# Reading an antibody interface with YqfC

The starting design was an antibody Fv, a heavy and a light variable domain, modelled against the sporulation protein YqfC from Bacillota. All structures and outcomes here were computed, and none was confirmed by experiment.

Target sequence: MSDRFLENYHGKHVLIEMEGNIKIKGYVEDYNFGEDFDEEYDSICIRVDEIEAISDTEMKNIGEVICIYENEIISIYEI

Starting design: VH: EVQLQQSGPELVKPGASVKMSCKASGYTFTSYTMHWVKQKPGQGLEWIGYISTYDGSTKYNEKFKGKATLTSDKSSSTAYMELSSLTSEDSAVYYCARGHQMVYWGQGTLVTVSA VL: DIVMTQSPATLSVTPGDRVSLSCRASQSVQFFLHWYRQKSHESPRLLIKYISQLASGIPSRFSGSGSGSDFTLSINSVEPEDVGVYYCQNSGTYPRTFGSGTKLEIK

Backbone model:
């Protein structure tokens, strides 16, 4: 059952940390309630401002918007 | 249940403008962006742009800048698209689609531009 | 703009056939590749997101594969209800672009 935690970040600029020392700065444009999609996790869609990756990965060429599931997020902060 | 109800068909003359609507229900309107897509009769799909229903910001396909204007009204849970300076090239079905994942679509609004 | 090229343009099949639809991007779109089906006089319906993830309610006979710039939608046993035009979509860059479409029809 979703506690709607990610909804708190809708309409905010955030810093997100993901596995692989990947950091994404951006603006949260969508909050997706996972139950609407029969999905276990909520997600957010972020208009990307910056991506920092410590290792060489495919993540260097992320599009202008990425949708990220709550279970993929290590930490999220408003900035 | 999520629904996007679009306004009815429009028959308009060249040079005029038309404003169509996409009324949302069954979800929190401001939680999702609204995308718009054009489809000429018998042809494929063209992405027009989107609007943030939260803060009103927009992103347009360069092809449609100056042609399409996207707005929304939080109080009525309705997104709008206005097309200006209509020509026969604007005759198409126009769809709204919810959110960057574009899962829920309206039924489309047919615009026919006829002299 | 990234051009999405689909082939074949039209595919005429018998129910039960296994089919594959091709989508190629003019530049890499990484995993930002989605598939829609549009039945006559209806709105597009999302079938597959991010190359291979089935959307909610889509039958398991549909599958997607590929990477980077070369993608395939497969239907392992076509049913009459699968008639329609199939579009791939790039969402990795702006503008988002759709492929030219593959029309699937029953003989």
């Amino acid at each position: 059952m979703s506690d709607r935690f990610l909804e708190n970040y809708h309409g905010k600029h955030v810093l997100i940390e993901m596995e692989g020392n990947i950091k994404i700065k951006g603006y949260v444009e969508d909050y997706n309630f996972g139950e609407d999609f029969d999905e276990e996790y909520d997600s957010i869609c972020i208009r990307v401002d910056e991506i920092e990756a410590i290792s060489d990965t495919e993540m260097k060429n992320i599009g202008e918007v990425i949708c990220i599931y709550e279970n993929e997020i290590i930490s999220i902060y408003e900035i | 249940e999520v629904q996007l109800q679009q306004s009815g068909p429009e028959l308009v003359k060249p040079g005029a403008s038309v404003k169509m609507s996409c009324k949302a229900s069954g979800y929190t309107f401001t939680s999702y962006t609204m995308h718009w897509v054009k489809q000429k009769p018998g042809q494929g799909l063209e992405w027009i742009g989107y609007i943030s229903t939260y803060d009103g910001s927009t992103k347009y396909n360069e092809k449609f800048k100056g042609k399409a204007t996207l707005t929304s009204d939080k109080s009525s849970s309705t997104a709008y698209m206005e097309l200006s300076s209509l020509t026969s090239e604007d005759s198409a079905v126009y769809y709204c689609a919810r959110g960057h994942q574009m899962v829920y679509w309206g039924q489309g609004t047919l615009v026919t531009v006829s002299a | 703009d990234i051009v999405m090229t689909q082939s074949p343009a039209t595919l005429s099949v018998t129910p039960g056939d296994r089919v594959s639809l091709s989508c190629r991007a003019s530049q890499s779109v990484q995993f930002f590749l989605h598939w829609y089906r549009q039945k006559s006089h209806e709105s597009p319906r999302l079938l597959i997101k991010y190359i291979s993830q089935l959307a909610s309610g889509i039958p398991s006979r549909f599958s997607g594969s590929g990477s980077g710039s070369d993608f395939t939608l497969s239907i392992n046993s076509v049913e009459p209800e699968d008639v329609g035009v199939y579009y791939c979509q790039n969402s990795g860059t702006y503008p988002r672009t759709f492929g030219s479409g593959t029309k699937l029809e029953i003989k």

Numbering runs sequentially along each chain rather than by an antibody scheme. Residues labelled heavy or light belong to the binder, and all others to the target.

The heavy chain lay along the target strand carrying Glu29 to Asn32, where heavy Ser31, Tyr32, Thr33, Tyr50 and His100 made hydrogen bonds. Heavy Tyr54 rested against target His10 and Gly11. Heavy Arg98 formed a salt bridge with target Asp36, and heavy Val103 and Tyr104 covered neighbouring Phe37. Light Lys49 paired with target Glu39, while light Gln30, Phe32 and Tyr94 met the target stretch from Asn61 to Ile66.

Each step altered the parent, meaning the best design up to that point, and was compared with it.

## 1. Heavy position 33

Heavy Thr33 to His, when placed in the parent, shifted predicted binding very unfavorably. In CDR-H1, threonine had leaned on target Glu29 and hydrogen-bonded to Asp30 through side chain and backbone. The variant could not be placed reliably, so its contacts were unknown. A ring probably could not reproduce the fit of the short hydroxyl-bearing side chain.

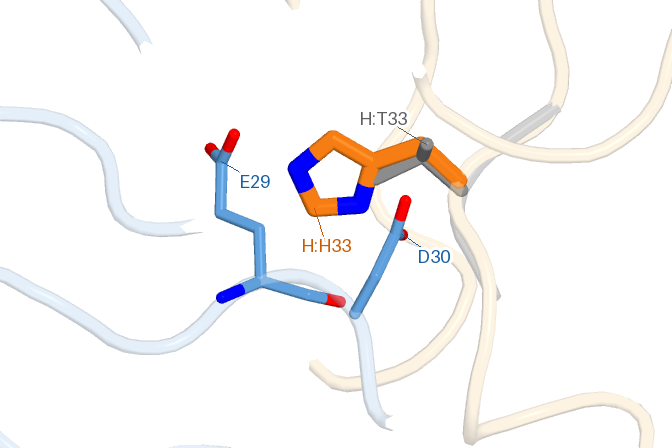
Heavy Thr33 to His, laid onto the parent's pose near target Glu29 and Asp30, with the old side chain gray, the new one orange and target residues blue. Here and below, any dashes link polar atoms that lie close in one sampled model; the text goes by what most predictions agree on, which may be fewer bonds.

## 2. Light position 94

Against the target, light Tyr94 to Phe made for a better predicted binder. In CDR-L3, tyrosine had rested against target Glu64. Phenylalanine kept that contact and added Val65, although heavy His100 stopped packing against target Glu29. Removing the hydroxyl plausibly let the ring settle beside the nonpolar valine. This variant became the parent.

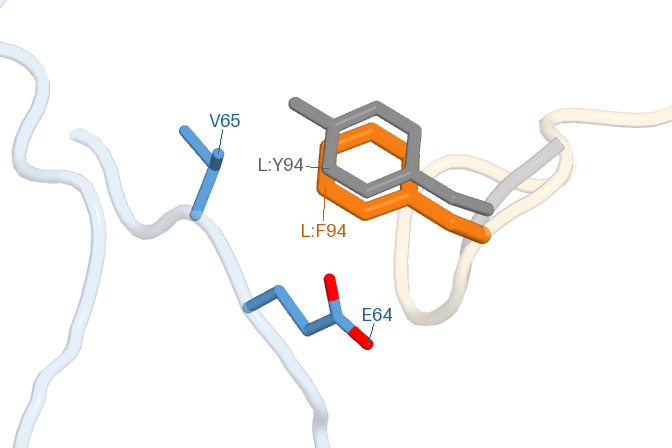
Light Tyr94 to Phe beside target Glu64 and Val65.

## 3. Heavy positions 54 and 55, light position 92

The predicted effect of heavy Tyr54 to Phe, heavy Asp55 to Trp and light Gly92 to Ala was detrimental. In CDR-H2, heavy Phe54 still covered target His10 and Gly11, but heavy Trp55 gave up aspartate's hydrogen bond to target Tyr27 and lay against Gly11. Light Ala92, like glycine, only grazed the target. The lost bond was a plausible cause, though it was not isolated.

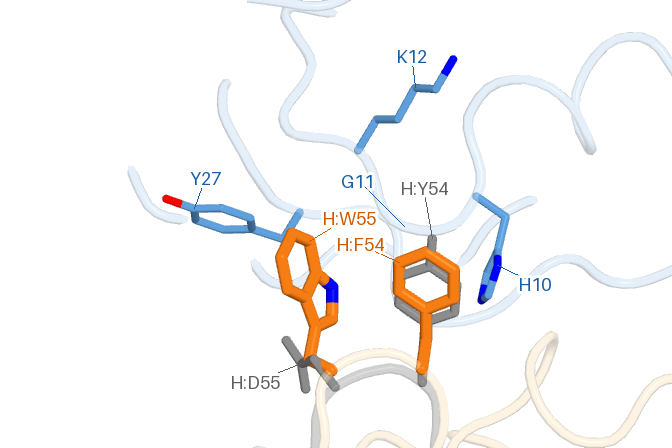
Heavy Tyr54 to Phe and Asp55 to Trp near target His10, Gly11 and Tyr27.

## 4. Heavy positions 32 and 99, light position 94

With heavy Tyr32 to Phe, heavy Gly99 to Ala and light Phe94 to Val, the binder was predicted to rank far below the parent. No dependable complex emerged. Heavy Tyr32 had lain along target Asp30 to Asn32 and bonded to the Tyr31 backbone, heavy Gly99 had sat close to target Asp30, and light Phe94 had covered target Glu64 and Val65. Crowding at the glycine or loss of the light-chain ring could have contributed.

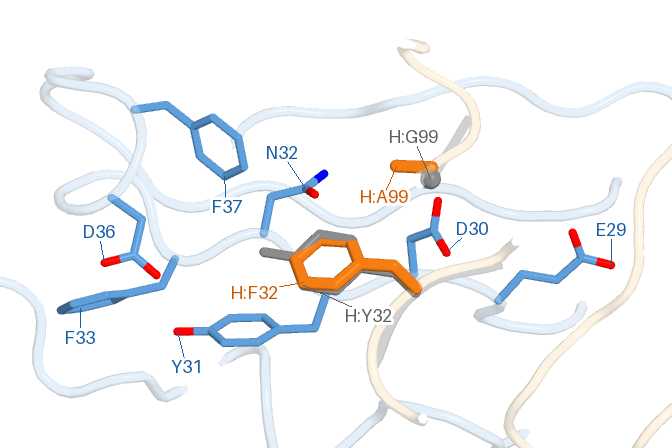
Heavy Tyr32 to Phe and Gly99 to Ala near target Asp30, Tyr31 and Asn32.

## 5. Light position 92

Light Gly92 to Leu left predicted binding about where it was. Glycine had only brushed target Gly63 and Glu64. Leucine made a backbone-to-backbone hydrogen bond with Glu64, and the light Phe94 backbone also bonded to that residue. These additions brought no clear benefit, and the parent was kept.

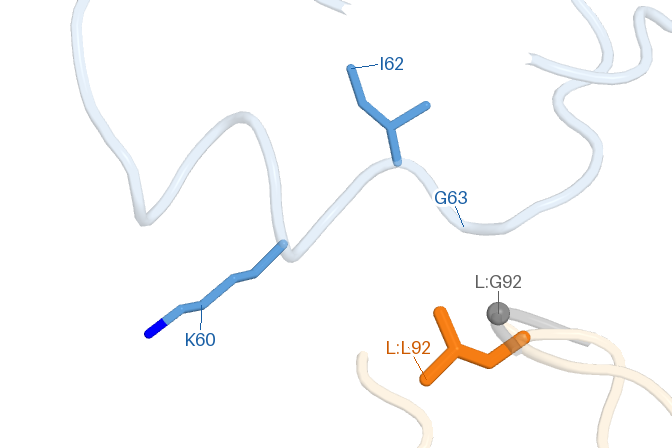
Light Gly92 to Leu near target Lys60, Ile62 and Gly63.

## 6. Heavy position 33

Against the target, heavy Thr33 to Tyr made for a far worse predicted binder. As with histidine, no trustworthy arrangement was found. Tyrosine has a hydroxyl, but carries it much farther from the backbone, so it probably could not replace threonine's close fit against target Glu29 and Asp30.

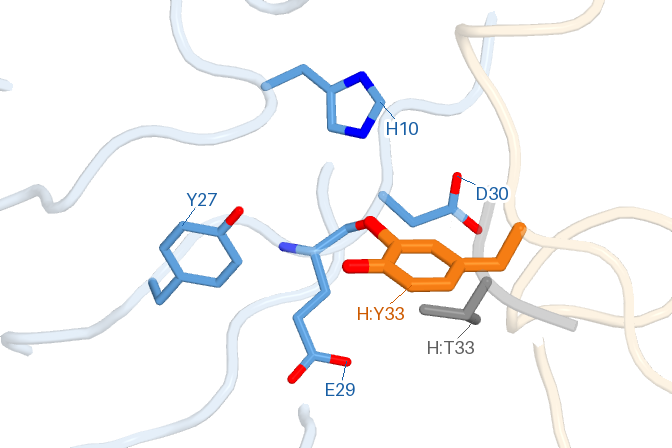
Heavy Thr33 to Tyr near target Glu29 and Asp30.

## 7. Heavy position 101

The effect of heavy Gln101 to Leu on predicted binding was detrimental. This CDR-H3 glutamine had sat loosely among target Asn32, Cys45, Cys67 and Tyr69. Leucine packed against Cys67, and contacts appeared elsewhere, including light Phe31 with target Ile66. Those gains did not explain the decline, though the partly polar surroundings may have favored a polar side chain.

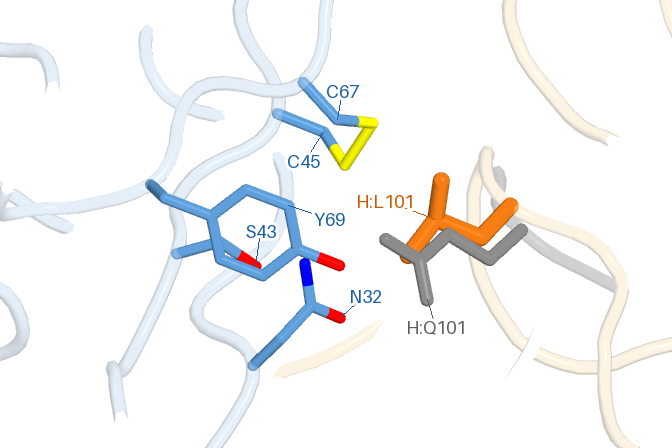
Heavy Gln101 to Leu among target Asn32, Cys45, Cys67 and Tyr69.

## 8. Heavy position 31

With heavy Ser31 to Leu, the binder likely ranked above the parent in predicted binding. Serine had contributed backbone hydrogen bonds to target His10 and Tyr31. Leucine preserved them and added side-chain packing against Glu7, His10 and Tyr31, probably covering surface that serine was too small to reach. Light Phe31 also met target Ile66, and light Tyr50 bonded to the target Cys67 backbone. The substitution was carried forward.

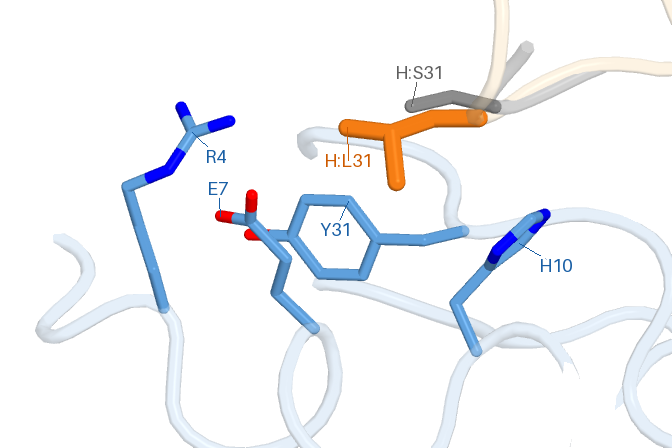
Heavy Ser31 to Leu beside target Glu7, His10 and Tyr31.

## 9. Heavy position 98, light positions 31 and 94

Heavy Arg98 to Lys, light Phe31 to Leu and light Phe94 to Tyr together shifted predicted binding unfavorably. Lysine kept the charge but not the salt bridge to target Asp36, perhaps lacking arginine's reach. Light Leu31 lost target Ile66, and light Tyr94 only skimmed target Glu64 and Val65. Each substitution looked conservative, yet each gave up an interaction, so none could be singled out.

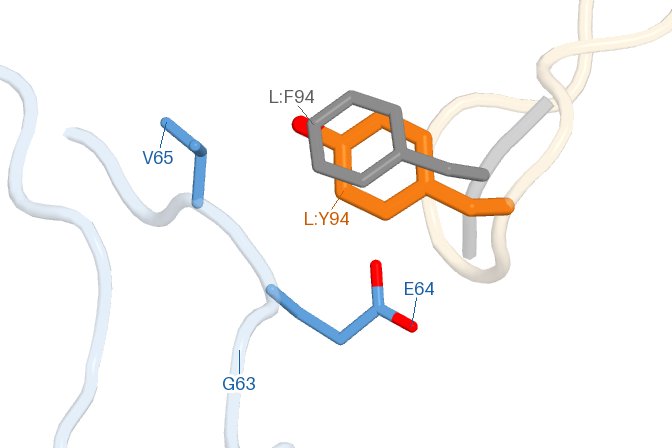
Light Phe94 to Tyr near target Gly63, Glu64 and Val65.

## 10. Heavy position 31, light positions 32 and 94

Heavy Leu31 to Phe, light Phe32 to Ser and light Phe94 to Tyr made for a worse predicted binder. Heavy Phe31 kept leucine's packing partners but lost the backbone bond to target His10. Light Ser32 abandoned target Ile62, Gly63 and Ile66, and light Tyr94 lost target Val65. The result agreed with the earlier preference for light Phe94, without testing it separately.

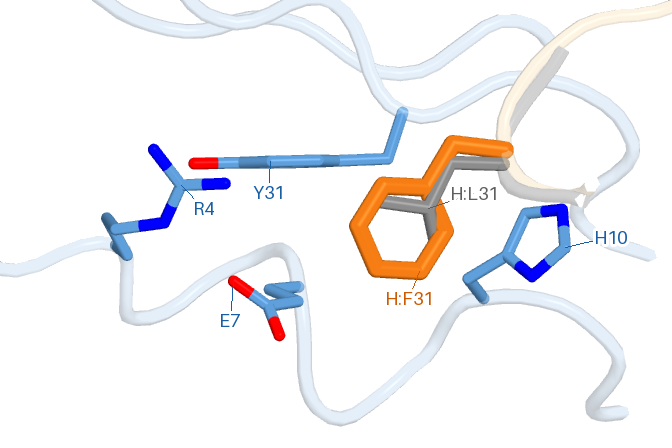
Heavy Leu31 to Phe beside target Glu7, His10 and Tyr31.

## 11. Light position 92

The predicted effect of light Gly92 to Leu in the current parent was essentially neutral. Here glycine already made the backbone bond to target Glu64. Leucine kept it and added packing against Gly63, while light Phe31 and Tyr50 lost their contacts with target Ile66 and Cys67. Gains and losses may have cancelled, and the parent stayed.

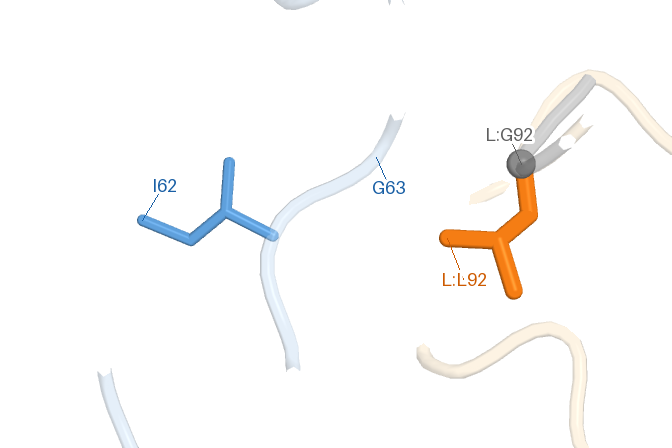
Light Gly92 to Leu near target Ile62 and Gly63.

## 12. Light position 32

With light Phe32 to Met, the binder was predicted to rank alongside the parent. The CDR-L1 ring had covered target Ile62, Gly63 and Ile66, whereas methionine merely brushed Val65. Light Phe31, Tyr50 and Ser56 also lost contacts. That so much could go with little effect suggested these light-chain contacts carried limited weight. The parent was retained.

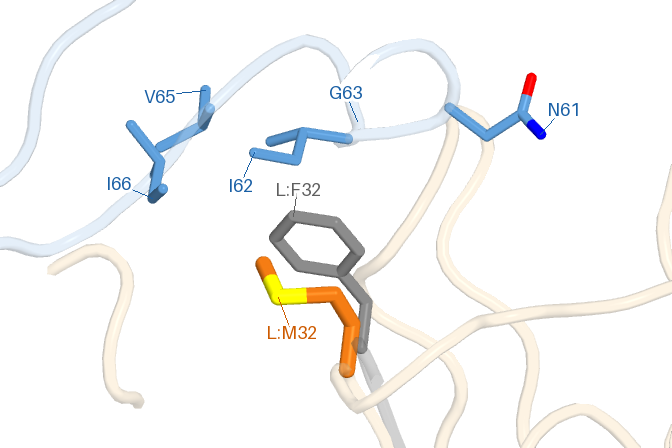
Light Phe32 to Met near target Ile62, Gly63, Val65 and Ile66.

## 13. Heavy positions 32, 99 and 104

Heavy Tyr32 to Trp, Gly99 to Ser and Tyr104 to Glu shifted predicted binding very unfavorably. The variant had no reliable placement. In the parent, heavy Tyr32 had bonded to the backbone of target Tyr31 and Phe33, and heavy Tyr104 to that of Asp36. Enlarging heavy positions 32 and 99 may have crowded the strand around target Asp30, and the glutamate may have been repelled by Asp36.

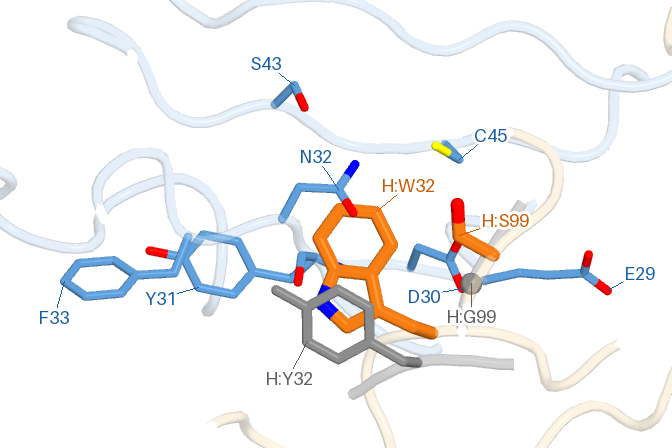
Heavy Tyr32 to Trp and Gly99 to Ser, laid onto the parent's pose near target Asp30 to Phe33.

## 14. Heavy position 32, light positions 30 and 92

Against the target, heavy Tyr32 to Ser, light Gln30 to Asn and light Gly92 to Leu made for a better predicted binder. Serine gave up tyrosine's packing and hydrogen bonds along the target strand, while heavy Arg98 gained contact with target Phe37. Light Asn30 kept the bond to the target Asn61 backbone, and light Leu92 took over packing against Asn61 and also met Gly63.

Leucine alone had been neutral in this parent, so the gain presumably needed at least one of the other substitutions. The contacts did not reveal which. All three were carried forward.

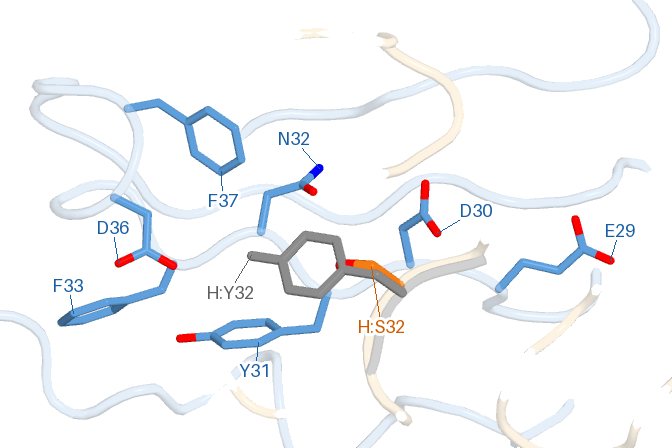
Heavy Tyr32 to Ser near target Glu29 to Phe33.

## 15. Heavy positions 98 and 101, light position 96

The predicted effect of heavy Arg98 to Trp, heavy Gln101 to Phe and light Arg96 to Trp was strongly detrimental. Heavy Trp98 still touched target Phe37 but could not form the Asp36 salt bridge. Heavy Phe101 met target Cys67, as glutamine had, and light Trp96 found no lasting partner. Heavy Leu31 also lost target Glu7. Trading positive charges for bulky rings probably suited this acidic surface poorly.

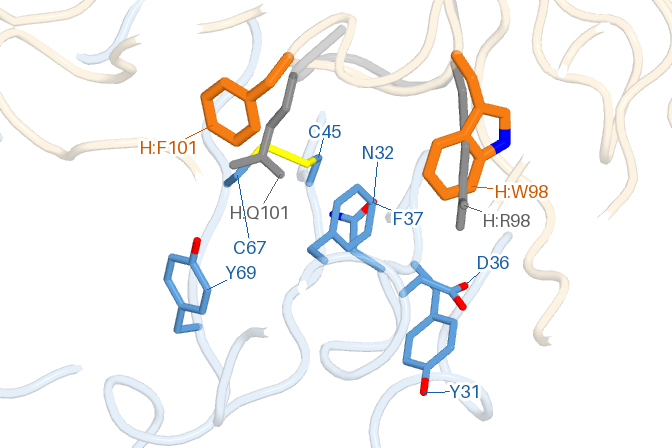
Heavy Arg98 to Trp and Gln101 to Phe near target Asp36, Phe37 and Cys67.

## 16. Heavy positions 50, 59 and 104

With heavy Tyr50 to Phe, Lys59 to Ser and Tyr104 to Phe, the binder was predicted to rank about level with the parent. The phenylalanines lost hydrogen bonds to target Glu29 and the Asp36 backbone, respectively, but kept their packing. Heavy Lys59 had only grazed target Glu64. The rings seemed to matter more than their hydroxyls, although a new bond from heavy Gln101 to target Asn32 may have compensated. The parent remained.

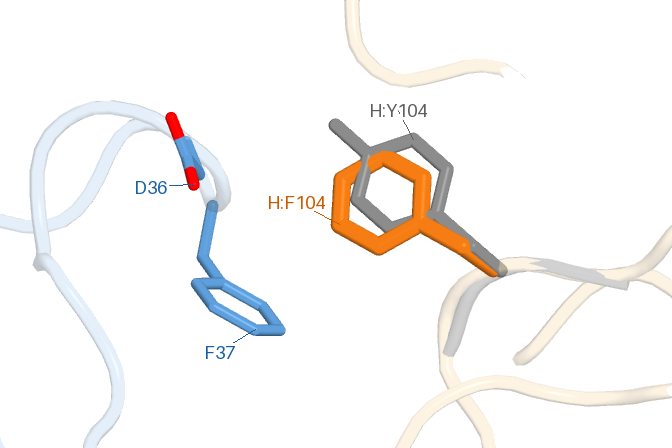
Heavy Tyr104 to Phe beside target Asp36 and Phe37.

## 17. Heavy position 33

Heavy Thr33 to Gly shifted predicted binding very unfavorably. Glycine kept the backbone bond to target Asp30 but lost the side-chain bond and the packing against Glu29. Light-chain contacts with target Asn61 to Gly63 also loosened. Since both larger and smaller replacements fared badly, the site appeared to need threonine's particular shape and hydroxyl placement.

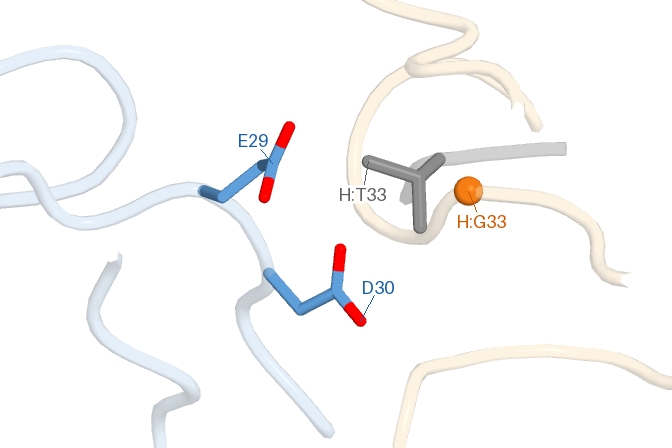
Heavy Thr33 to Gly beside target Glu29 and Asp30.

## 18. Heavy positions 32 and 101, light position 30

Heavy Ser32 to Asn, heavy Gln101 to Glu and light Asn30 to Gly made for an essentially unchanged predicted binder. Heavy Asn32 added hydrogen bonds to target Asn32 and the Tyr31 backbone, while light Gly30 lost the bond to target Asn61. Heavy Glu101 stayed against target Cys67, consistent with that site accepting polar side chains. Opposing effects may have balanced, and the parent stood.

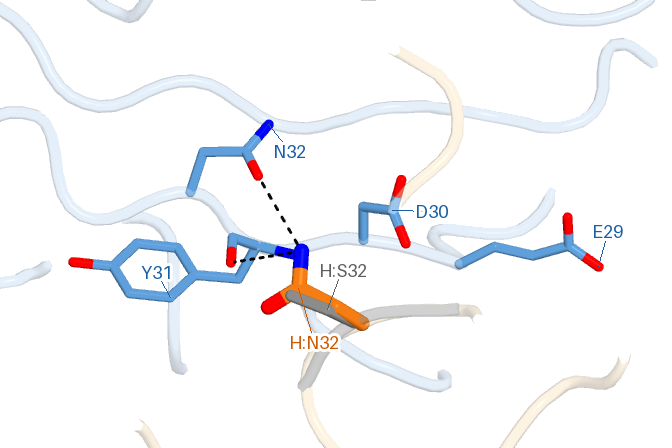
Heavy Ser32 to Asn near target Tyr31 and Asn32.

## What this target wanted from a binder

The best design came from step 14. It carried heavy Ser31 to Leu and Tyr32 to Ser, with light Gln30 to Asn, Gly92 to Leu and Tyr94 to Phe. Its interface was modelled with confidence, and its predicted binding was far better than at the start.

Final design: VH: EVQLQQSGPELVKPGASVKMSCKASGYTFTLSTMHWVKQKPGQGLEWIGYISTYDGSTKYNEKFKGKATLTSDKSSSTAYMELSSLTSEDSAVYYCARGHQMVYWGQGTLVTVSA VL: DIVMTQSPATLSVTPGDRVSLSCRASQSVNFFLHWYRQKSHESPRLLIKYISQLASGIPSRFSGSGSGSDFTLSINSVEPEDVGVYYCQNSLTFPRTFGSGTKLEIK

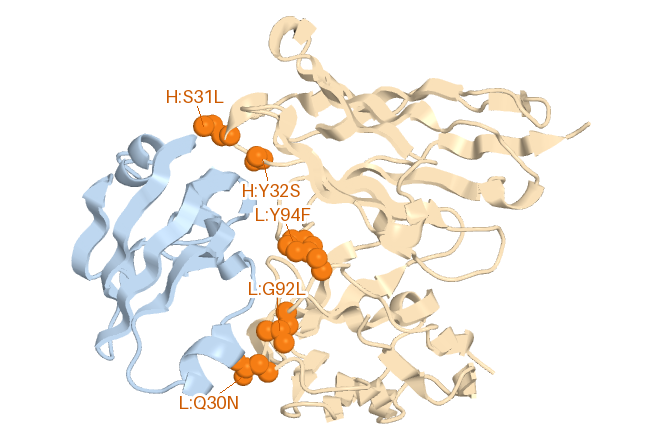
The final complex, with the target pale blue, the binder pale orange and side chains that differ from the start as orange spheres.

The predictions favored an interface centred on target Glu29 and Asp30, held by heavy Thr33 with heavy Tyr50 and His100 alongside. On either side they favored nonpolar packing: leucine at heavy 31 against target Glu7, His10 and Tyr31, and phenylalanine at light 94 against target Glu64 and Val65. A polar residue appeared preferable at heavy 101, near target Cys67.

Less certainly, because the evidence came from combined substitutions, they favored heavy Arg98 opposite target Asp36, heavy Asp55 beside target Tyr27, glycine at heavy 99 and rings at heavy 50 and 104. Heavy 32 accepted small polar residues, and light 30, 32 and 92 allowed some variation.

The predictions argued against replacing heavy Thr33, making heavy 101 hydrophobic, and probably against crowding the central strand or removing positive charge near the target's acidic residues. Extra contacts alone did not reliably mean better predicted binding.